Nanobody mutations against Ribonuclease P protein component

The target is Ribonuclease P protein component from Clostridiales bacterium: MRWPFLSSNPFHQTLSGGKWLDKKHRLRKNRDFQYTYKKGRSLGHPLLVIVFRKTRRPETRVGFSINRKFGKAVERNRIKRQLRAITGSRIRQIKQGFDIIFVVRRKAKEASYQDLDIAVYHLLKRGRLLGGREE

The starting nanobody, numbered sequentially like the target: DVQLVESGGGLVQPGGSLRLSCAASGFTFNQLESGWFRQAPGKEREFIGTIDGRTSEPWYAVSEKGRFTISRDNSKNTLYLQMNSLRPEDTAVYYCARLVFNGGGGAEEYWGQGTLVTVSS

Co-folded model of the target and the binder:
Amino acid sequence: MRWPFLSSNPFHQTLSGGKWLDKKHRLRKNRDFQYTYKKGRSLGHPLLVIVFRKTRRPETRVGFSINRKFGKAVERNRIKRQLRAITGSRIRQIKQGFDIIFVVRRKAKEASYQDLDIAVYHLLKRGRLLGGREE
Amino acid sequence: DVQLVESGGGLVQPGGSLRLSCAASGFTFNQLESGWFRQAPGKEREFIGTIDGRTSEPWYAVSEKGRFTISRDNSKNTLYLQMNSLRPEDTAVYYCARLVFNGGGGAEEYWGQGTLVTVSS
């Protein structure tokens, strides 16, 4: 069993391809978050909100917005780590060429990993973002 | 400085209709998702549905399909919940929530204080 962890080494690949969110699939810059908020579509769920837009880039990039009011730093890092694992394991199911932000609601603090995974799946499906190559 | 105010709640008989409003101040161009929630006495807050801030495309929780309609009026910065065929089980405090982004890099969720809907004979 390969339990996921967040690598602090920028040259280290994830534990397995497709189970962790590779760096090329991470949305990081504030400018890119702001542009996605301004130009994207949003869909709500009790645990998360997805905000997404089509880009000219070949890869889909995924970012996470976790308000400081969500909880202490350890709690915010835990949920971010869980969501990176979830989106990394699903990246091959996701249409490429999008910028995607998952905004974490307060209710997610009490959610299990499986609850978060189901929420991610439902939001991707509702946004018509499923359809990458899947074996 | 964002404020949300729900209105339109009250007492209604089973089978009746109400239209709730959620007026917002302090923003007009930074909206993302908005939604309606409710909380019945002794129960957890329940999600009703959501609407996209750009396209006004709504989505509803399965249990509320067909009876409730979410809409918005950008000129009045107001979100609406039309409730038809009301049942005693719809008795709850109804809340609106709006997701707003700012230049500081995040999205923030704002909640109103709620409006009470009572469905009773």

Every structure and change in binding described here is a computed prediction, with no measurement behind it.

Q: What does F101W do to the starting design?

A: Predicted affinity increases, and this design becomes the baseline. In the binder's CDR3, Phe101 rests against target Tyr37 and Lys38. Tryptophan keeps both contacts and also reaches Gln34 on the same helix. The broader ring probably covers that helix better, although neighbouring contacts shift too: binder Glu108 gains a hydrogen bond to target Asn67, while binder Asn102 loses one to Gln34.

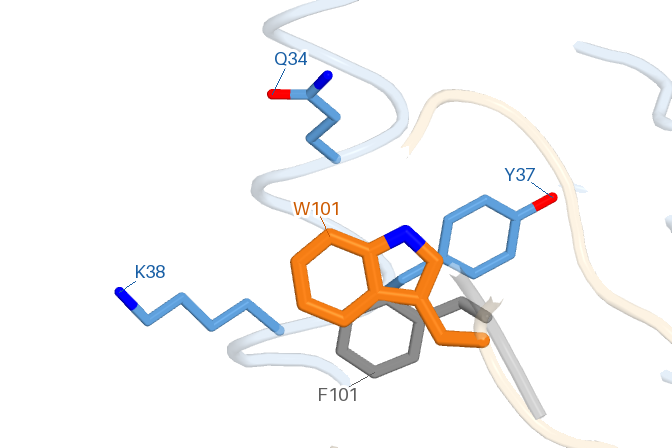
F101W, with the old side chain gray, the new one orange, and target Gln34, Tyr37 and Lys38 blue. Only one of the repeated predictions is pictured each time, with dashes for its possible hydrogen bonds; the discussion ignores those that don't recur across predictions.

Q: How does D52E+G103P+A107V compare with the baseline?

A: It is a far poorer predicted binder and is set aside. In the baseline, CDR2 Asp52 lies against target Arg41 and hydrogen-bonds to Ser42, while in CDR3 Gly103 grazes target Gln34 and Ala107 touches Tyr37. The variant cannot be placed reliably. A longer acid might miss Ser42, or proline might distort the loop, but the mutations cannot be judged separately.

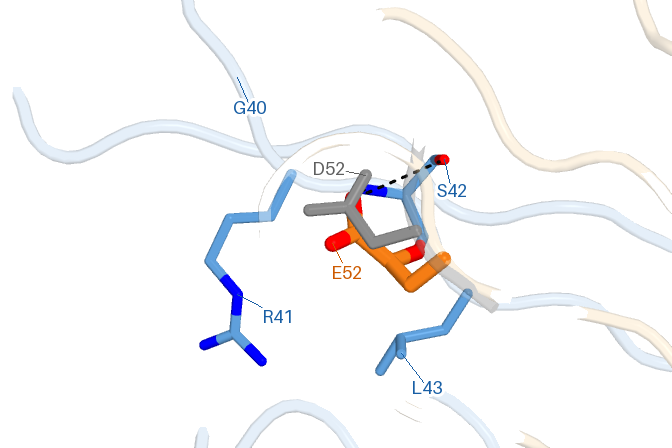
D52E beside target Arg41, Ser42 and Leu43.

Q: What follows from L99V+W101Y in CDR3?

A: The pair is expected to enhance affinity and joins the baseline. Leu99 sits against target Val49 and Val103, which the shorter valine only brushes. Tyr101 keeps an aromatic ring on target Tyr37 and Lys38. Nearby, binder Leu32 takes over from Glu33 in making a backbone hydrogen bond to target Ser42, and binder Asn102 regains its bond to Gln34. The benefit may come from this resettling.

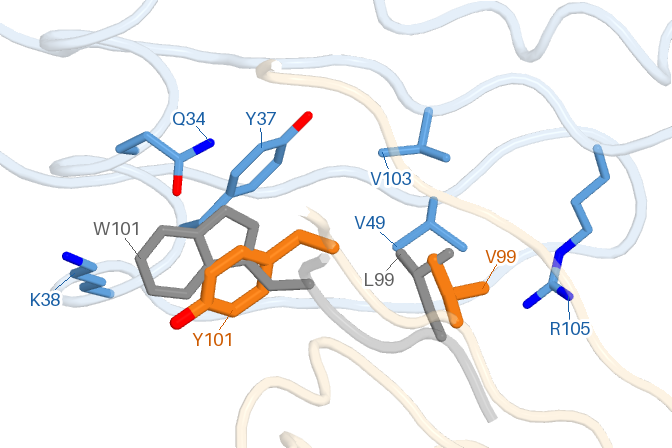
L99V+W101Y with target Tyr37, Lys38, Val49 and Val103.

Q: What is the effect of R54E in CDR2?

A: Predicted affinity decreases sharply, so Arg54 stays. The arginine leans on target Lys39 and hydrogen-bonds to the backbone of Lys39 and Gly40, where a helix ends. With glutamate, no dependable complex emerges. Exposed carbonyls at a helix end suit a positive hydrogen-bond donor, which plausibly explains why an acid fits badly.

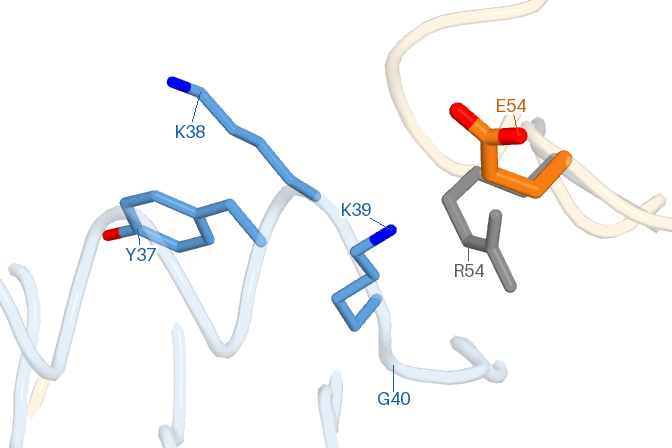
R54E overlaid on the earlier pose, near target Lys39 and Gly40.

Q: How does T50I+A107L fare?

A: It is expected to reduce affinity greatly and is dropped. CDR2 Thr50 touches target Gly44 and hydrogen-bonds to its backbone. CDR3 Ala107 meets target Val103 and bonds through its own backbone to Ser65 and Asn67. The variant's position is uncertain, so the lost hydroxyl and crowding by leucine are only possible causes.

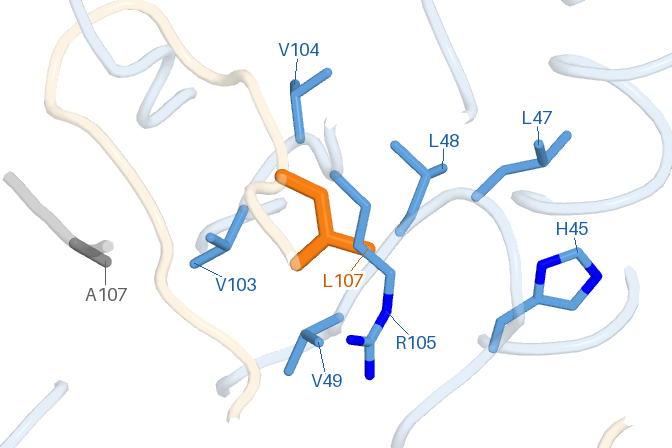
A107L overlaid on the earlier pose, near target Val49, Val103 and Arg105.

Q: What happens with E33L+W59Q?

A: This is a much poorer predicted binder, and the baseline stands. CDR1 Glu33 forms a salt bridge with target Arg105, whereas leucine contacts target Ser42, Leu43 and Val49 but offers no charge. In CDR2, Trp59 lies on target Arg126, and glutamine meets Leu43 instead. Binder Thr50 also loses its hold on Gly44. Any of these losses could contribute.

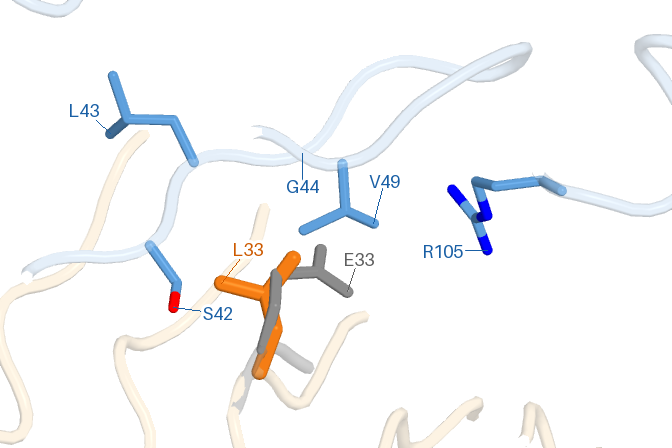
E33L among target Ser42, Leu43, Val49 and Arg105.

Q: What does N30I+G105R+A107V do?

A: Predicted affinity increases, and all three mutations enter the baseline. CDR1 Asn30 has no lasting partner, but isoleucine settles on target Tyr37 and Lys38. In CDR3, Val107 keeps alanine's contact with target Val103 and adds Tyr37, while the unchanged Tyr101 gains a hydrogen bond to target Gln34. Binder Arg105 gives up glycine's backbone hydrogen bonds and lies near target Lys69, a like charge. The added nonpolar packing may outweigh that repulsion, though no mutation is isolated here.

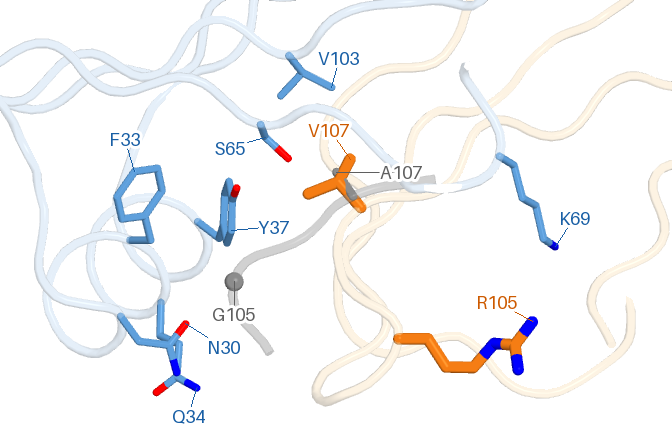
G105R+A107V with target Tyr37, Lys69 and Val103.

Q: How does W59T compare?

A: Predicted affinity decreases steeply, so Trp59 is retained. Its large ring packs against target Arg126, whereas threonine hardly reaches that residue or Leu43. Binder Asp52 also stops packing against target Ser42. The position seems to need a broad surface against the arginine, consistent with the earlier design carrying glutamine.

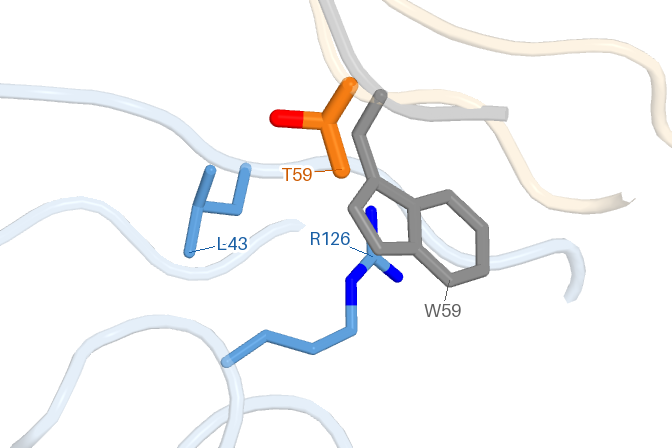
W59T beside target Leu43 and Arg126.

Q: What comes of Y101L+E108S in CDR3?

A: A large reduction in affinity is expected, and neither mutation is kept. Leu101 still touches target Tyr37 but lacks tyrosine's packing and hydrogen bond with Gln34. Glu108 forms a salt bridge with target Lys69, while serine merely skims Asn67. A new backbone bond from binder Gly104 to Gln34 apparently cannot compensate.

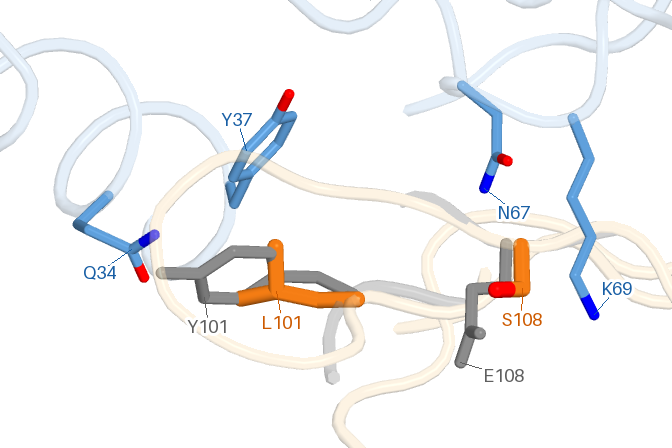
Y101L+E108S with target Gln34, Tyr37, Asn67 and Lys69.

Q: What is the effect of E109Y?

A: The design is a far poorer predicted binder, so Glu109 remains. This CDR3 residue forms a salt bridge with target Arg105 and hydrogen-bonds with Arg106. The tyrosine variant has no trustworthy pose. A bulky, neutral ring is probably a poor substitute for a carboxylate beside this basic loop.

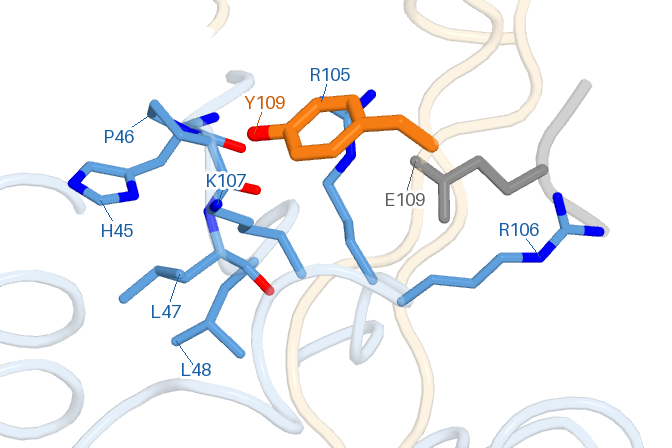
E109Y overlaid on the earlier pose, near target Arg105 and Arg106.

Q: How does the binder respond to L32N+R54G+R105K?

A: Its predicted affinity decreases greatly, leaving the baseline unchanged. CDR1 Leu32 rests on target Tyr37, binder Arg54 bonds to the target Gly40 backbone, and binder Arg105 sits near Lys69. The new contacts cannot be modelled with confidence. Lysine preserves the charge, so losing the nonpolar leucine or the Arg54 side chain seems the likelier cause.

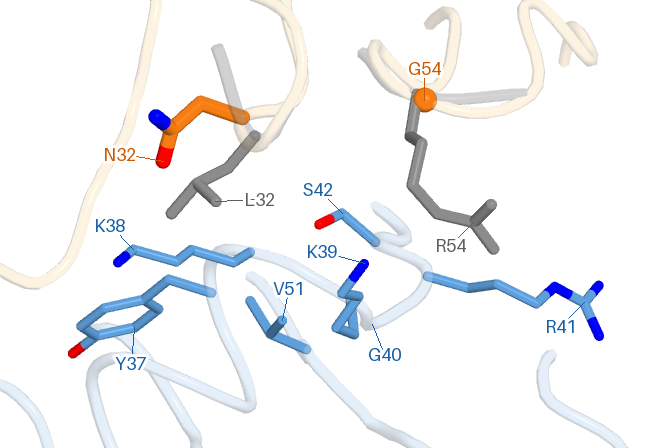
L32N+R54G overlaid on the earlier pose, near target Tyr37, Gly40 and Ser42.

Q: What does F29D+A97E+E109V do?

A: It is expected to reduce affinity severely and is discarded. CDR1 position 29 has no stable target contact before or after. In CDR3, Glu97 forms a salt bridge with target Arg105, which alanine scarcely reaches, but Val109 lets go of both target Arg105 and Arg106. Packing on target Gly44, Pro46 and Val49 also diminishes. In this combination, an acid at 97 does not appear to replace the one at 109.

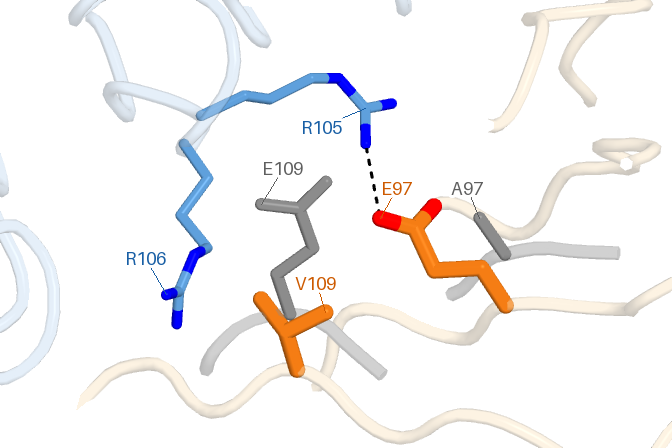
A97E+E109V beside target Arg105 and Arg106.

Q: How does L32T+R54K fare?

A: Predicted affinity decreases markedly, and the baseline holds. No reliable pose shows what becomes of the contacts with target Tyr37 and Gly40. Threonine offers Tyr37 less nonpolar surface than leucine does, and lysine keeps arginine's charge without its forked set of hydrogen-bond donors. Either difference could matter.

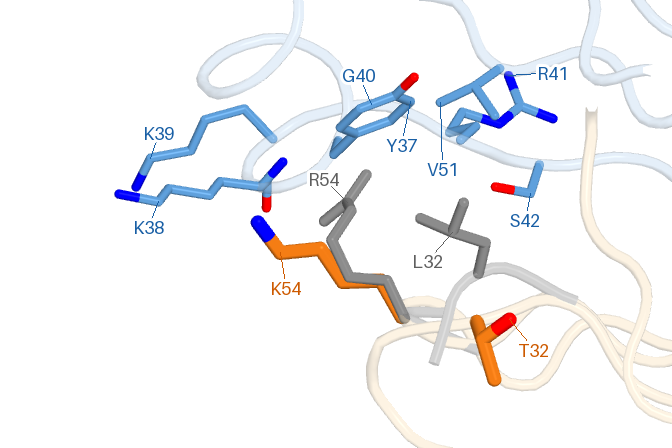
L32T+R54K overlaid on the earlier pose, near target Tyr37, Gly40 and Ser42.

Q: What happens with R54S+R105K+E109D?

A: The result is a much poorer predicted binder, which is not carried forward. Its placement is unresolved. Binder positions 105 and 109 keep their charges, but aspartate may be too short to engage target Arg105 and Arg106 as glutamate does. Serine at 54 may likewise fall short of target Gly40.

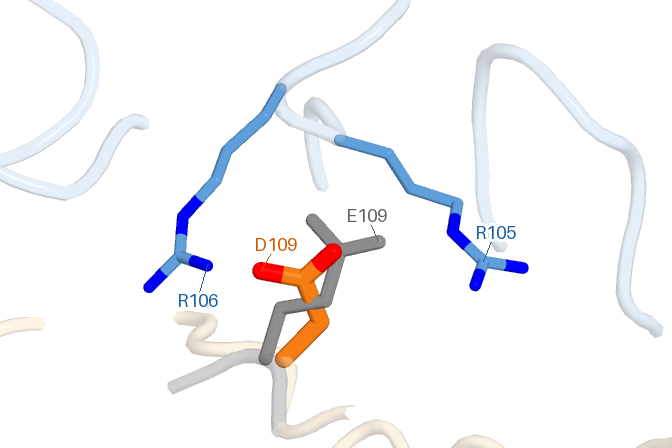
E109D overlaid on the earlier pose, near target Arg105 and Arg106.

Q: What follows from E33W+A97W?

A: Affinity is expected to fall a long way, so both mutations are rejected. Binder Glu33 fits against target Gly44 and Val49 and pairs with target Arg105, which binder Ala97 lightly touches. The variant yields no convincing complex. The salt bridge is necessarily gone, and two large rings may overfill this space.

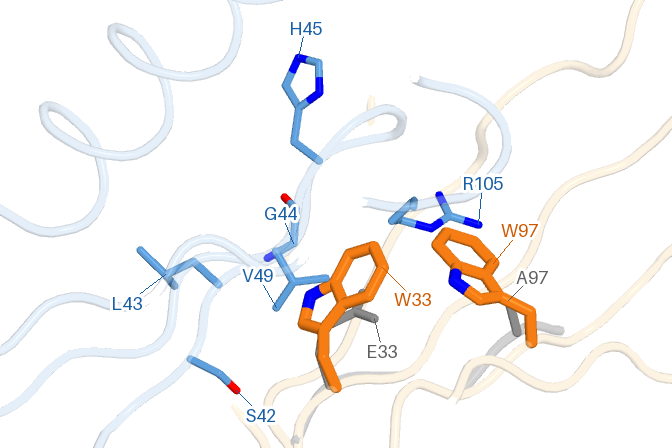
E33W+A97W with target Gly44, Val49 and Arg105.

Q: How does I30D+R54H+Y101I compare?

A: It is a far poorer predicted binder and is passed over. In the baseline, binder Ile30 and Tyr101 cover the target helix at Gln34, Tyr37 and Lys38, with Arg54 bonding just beyond it at Gly40. These mutations could loosen that whole stretch, but without a credible pose the cause stays open.

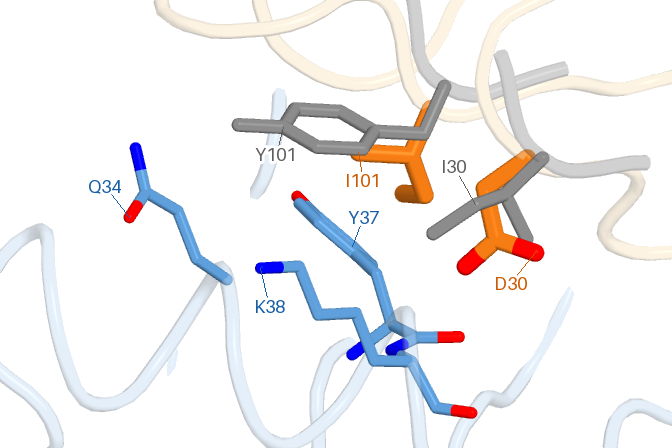
I30D+Y101I overlaid on the earlier pose, near target Gln34, Tyr37 and Lys38.

Q: What is the effect of R54I+E108L?

A: Predicted affinity decreases heavily, and the baseline is kept. The bound arrangement is uncertain, but neither hydrocarbon side chain can reproduce the hydrogen bond from Arg54 to target Gly40 or the salt bridge from Glu108 to target Lys69. One or both losses are probably responsible.

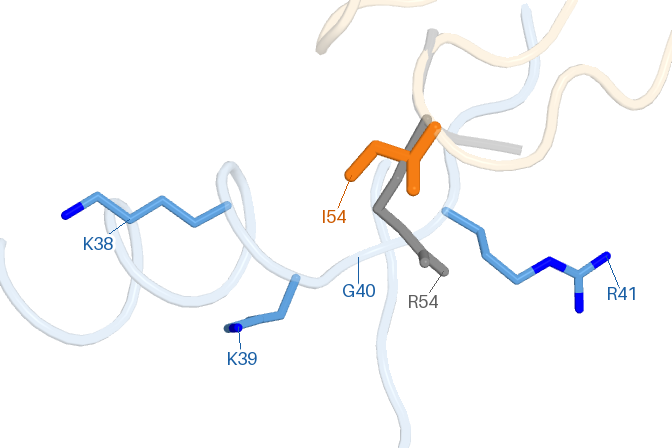
R54I overlaid on the earlier pose, near target Lys39 and Gly40.

Q: What does F29D+T50Y+R105Q do?

A: It is expected to reduce affinity strongly and is not adopted. Binder position 29 still lacks a steady partner. Tyr50 keeps threonine's contact with target Gly44, adds Leu43 and hydrogen-bonds to Arg126. Binder Gln105 removes the like charge near target Lys69 and meets target Arg28, Asn30, Phe33 and Ser65. These gains do not explain the outcome. Binder Glu33, Phe37 and Val99 lose packing on target Gly44, Pro46 and Val49 respectively, which may signal a poorer overall fit.

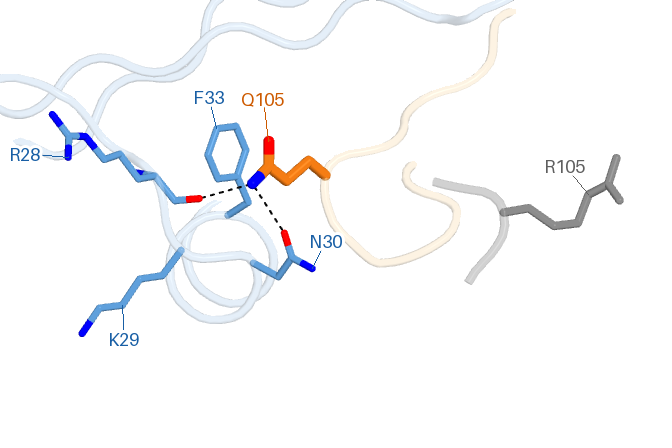
R105Q with the old binder overlaid on the new pose, near target Arg28, Asn30 and Phe33.

The best design overall carries N30I+L99V+F101Y+G105R+A107V and is a far better predicted binder than the starting nanobody: DVQLVESGGGLVQPGGSLRLSCAASGFTFIQLESGWFRQAPGKEREFIGTIDGRTSEPWYAVSEKGRFTISRDNSKNTLYLQMNSLRPEDTAVYYCARVVYNGGRGVEEYWGQGTLVTVSS

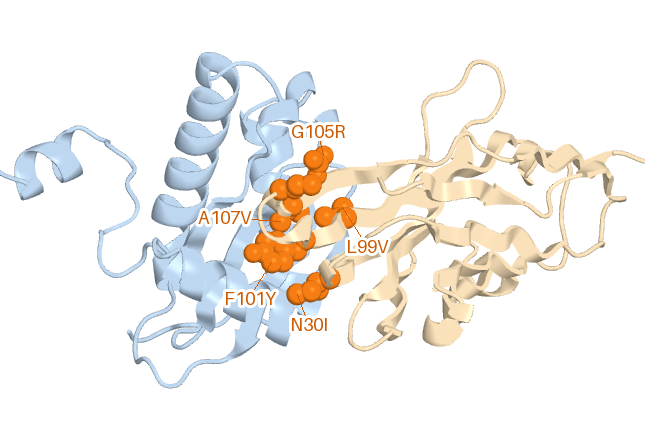
The final complex, with the target pale blue, the binder pale orange and the side chains that differ from the start as orange spheres.

The predictions favor nonpolar cover around target Tyr37, supplied by binder Ile30, Leu32 and Val107 together with an aromatic ring at 101, where tyrosine can also hydrogen-bond to target Gln34. They favor acids facing the target's basic residues: binder Glu33 and Glu109 against target Arg105, and binder Glu108 against target Lys69. In CDR2 they favor Arg54 as a donor to the target backbone and Trp59 as a broad surface on target Arg126. Binder Thr50, Asp52, Val99 and framework Phe37 and Phe47 complete the fit from target Ser42 to Val49. The binder's own Arg105 arrives with other mutations and has no demonstrated benefit alone.

The clearest predicted penalties come from single mutations: reversing the charge of binder Arg54, shrinking Trp59 and replacing Glu109 with a neutral ring. Combined mutations suggest, less firmly, avoiding bulk at binder positions 33, 50 and 97, polar residues at 32 and aliphatic ones at 101. In these predictions, a new salt bridge or hydrogen bond does not rescue a design that also gives up established packing around target Gly44, Pro46 and Val49.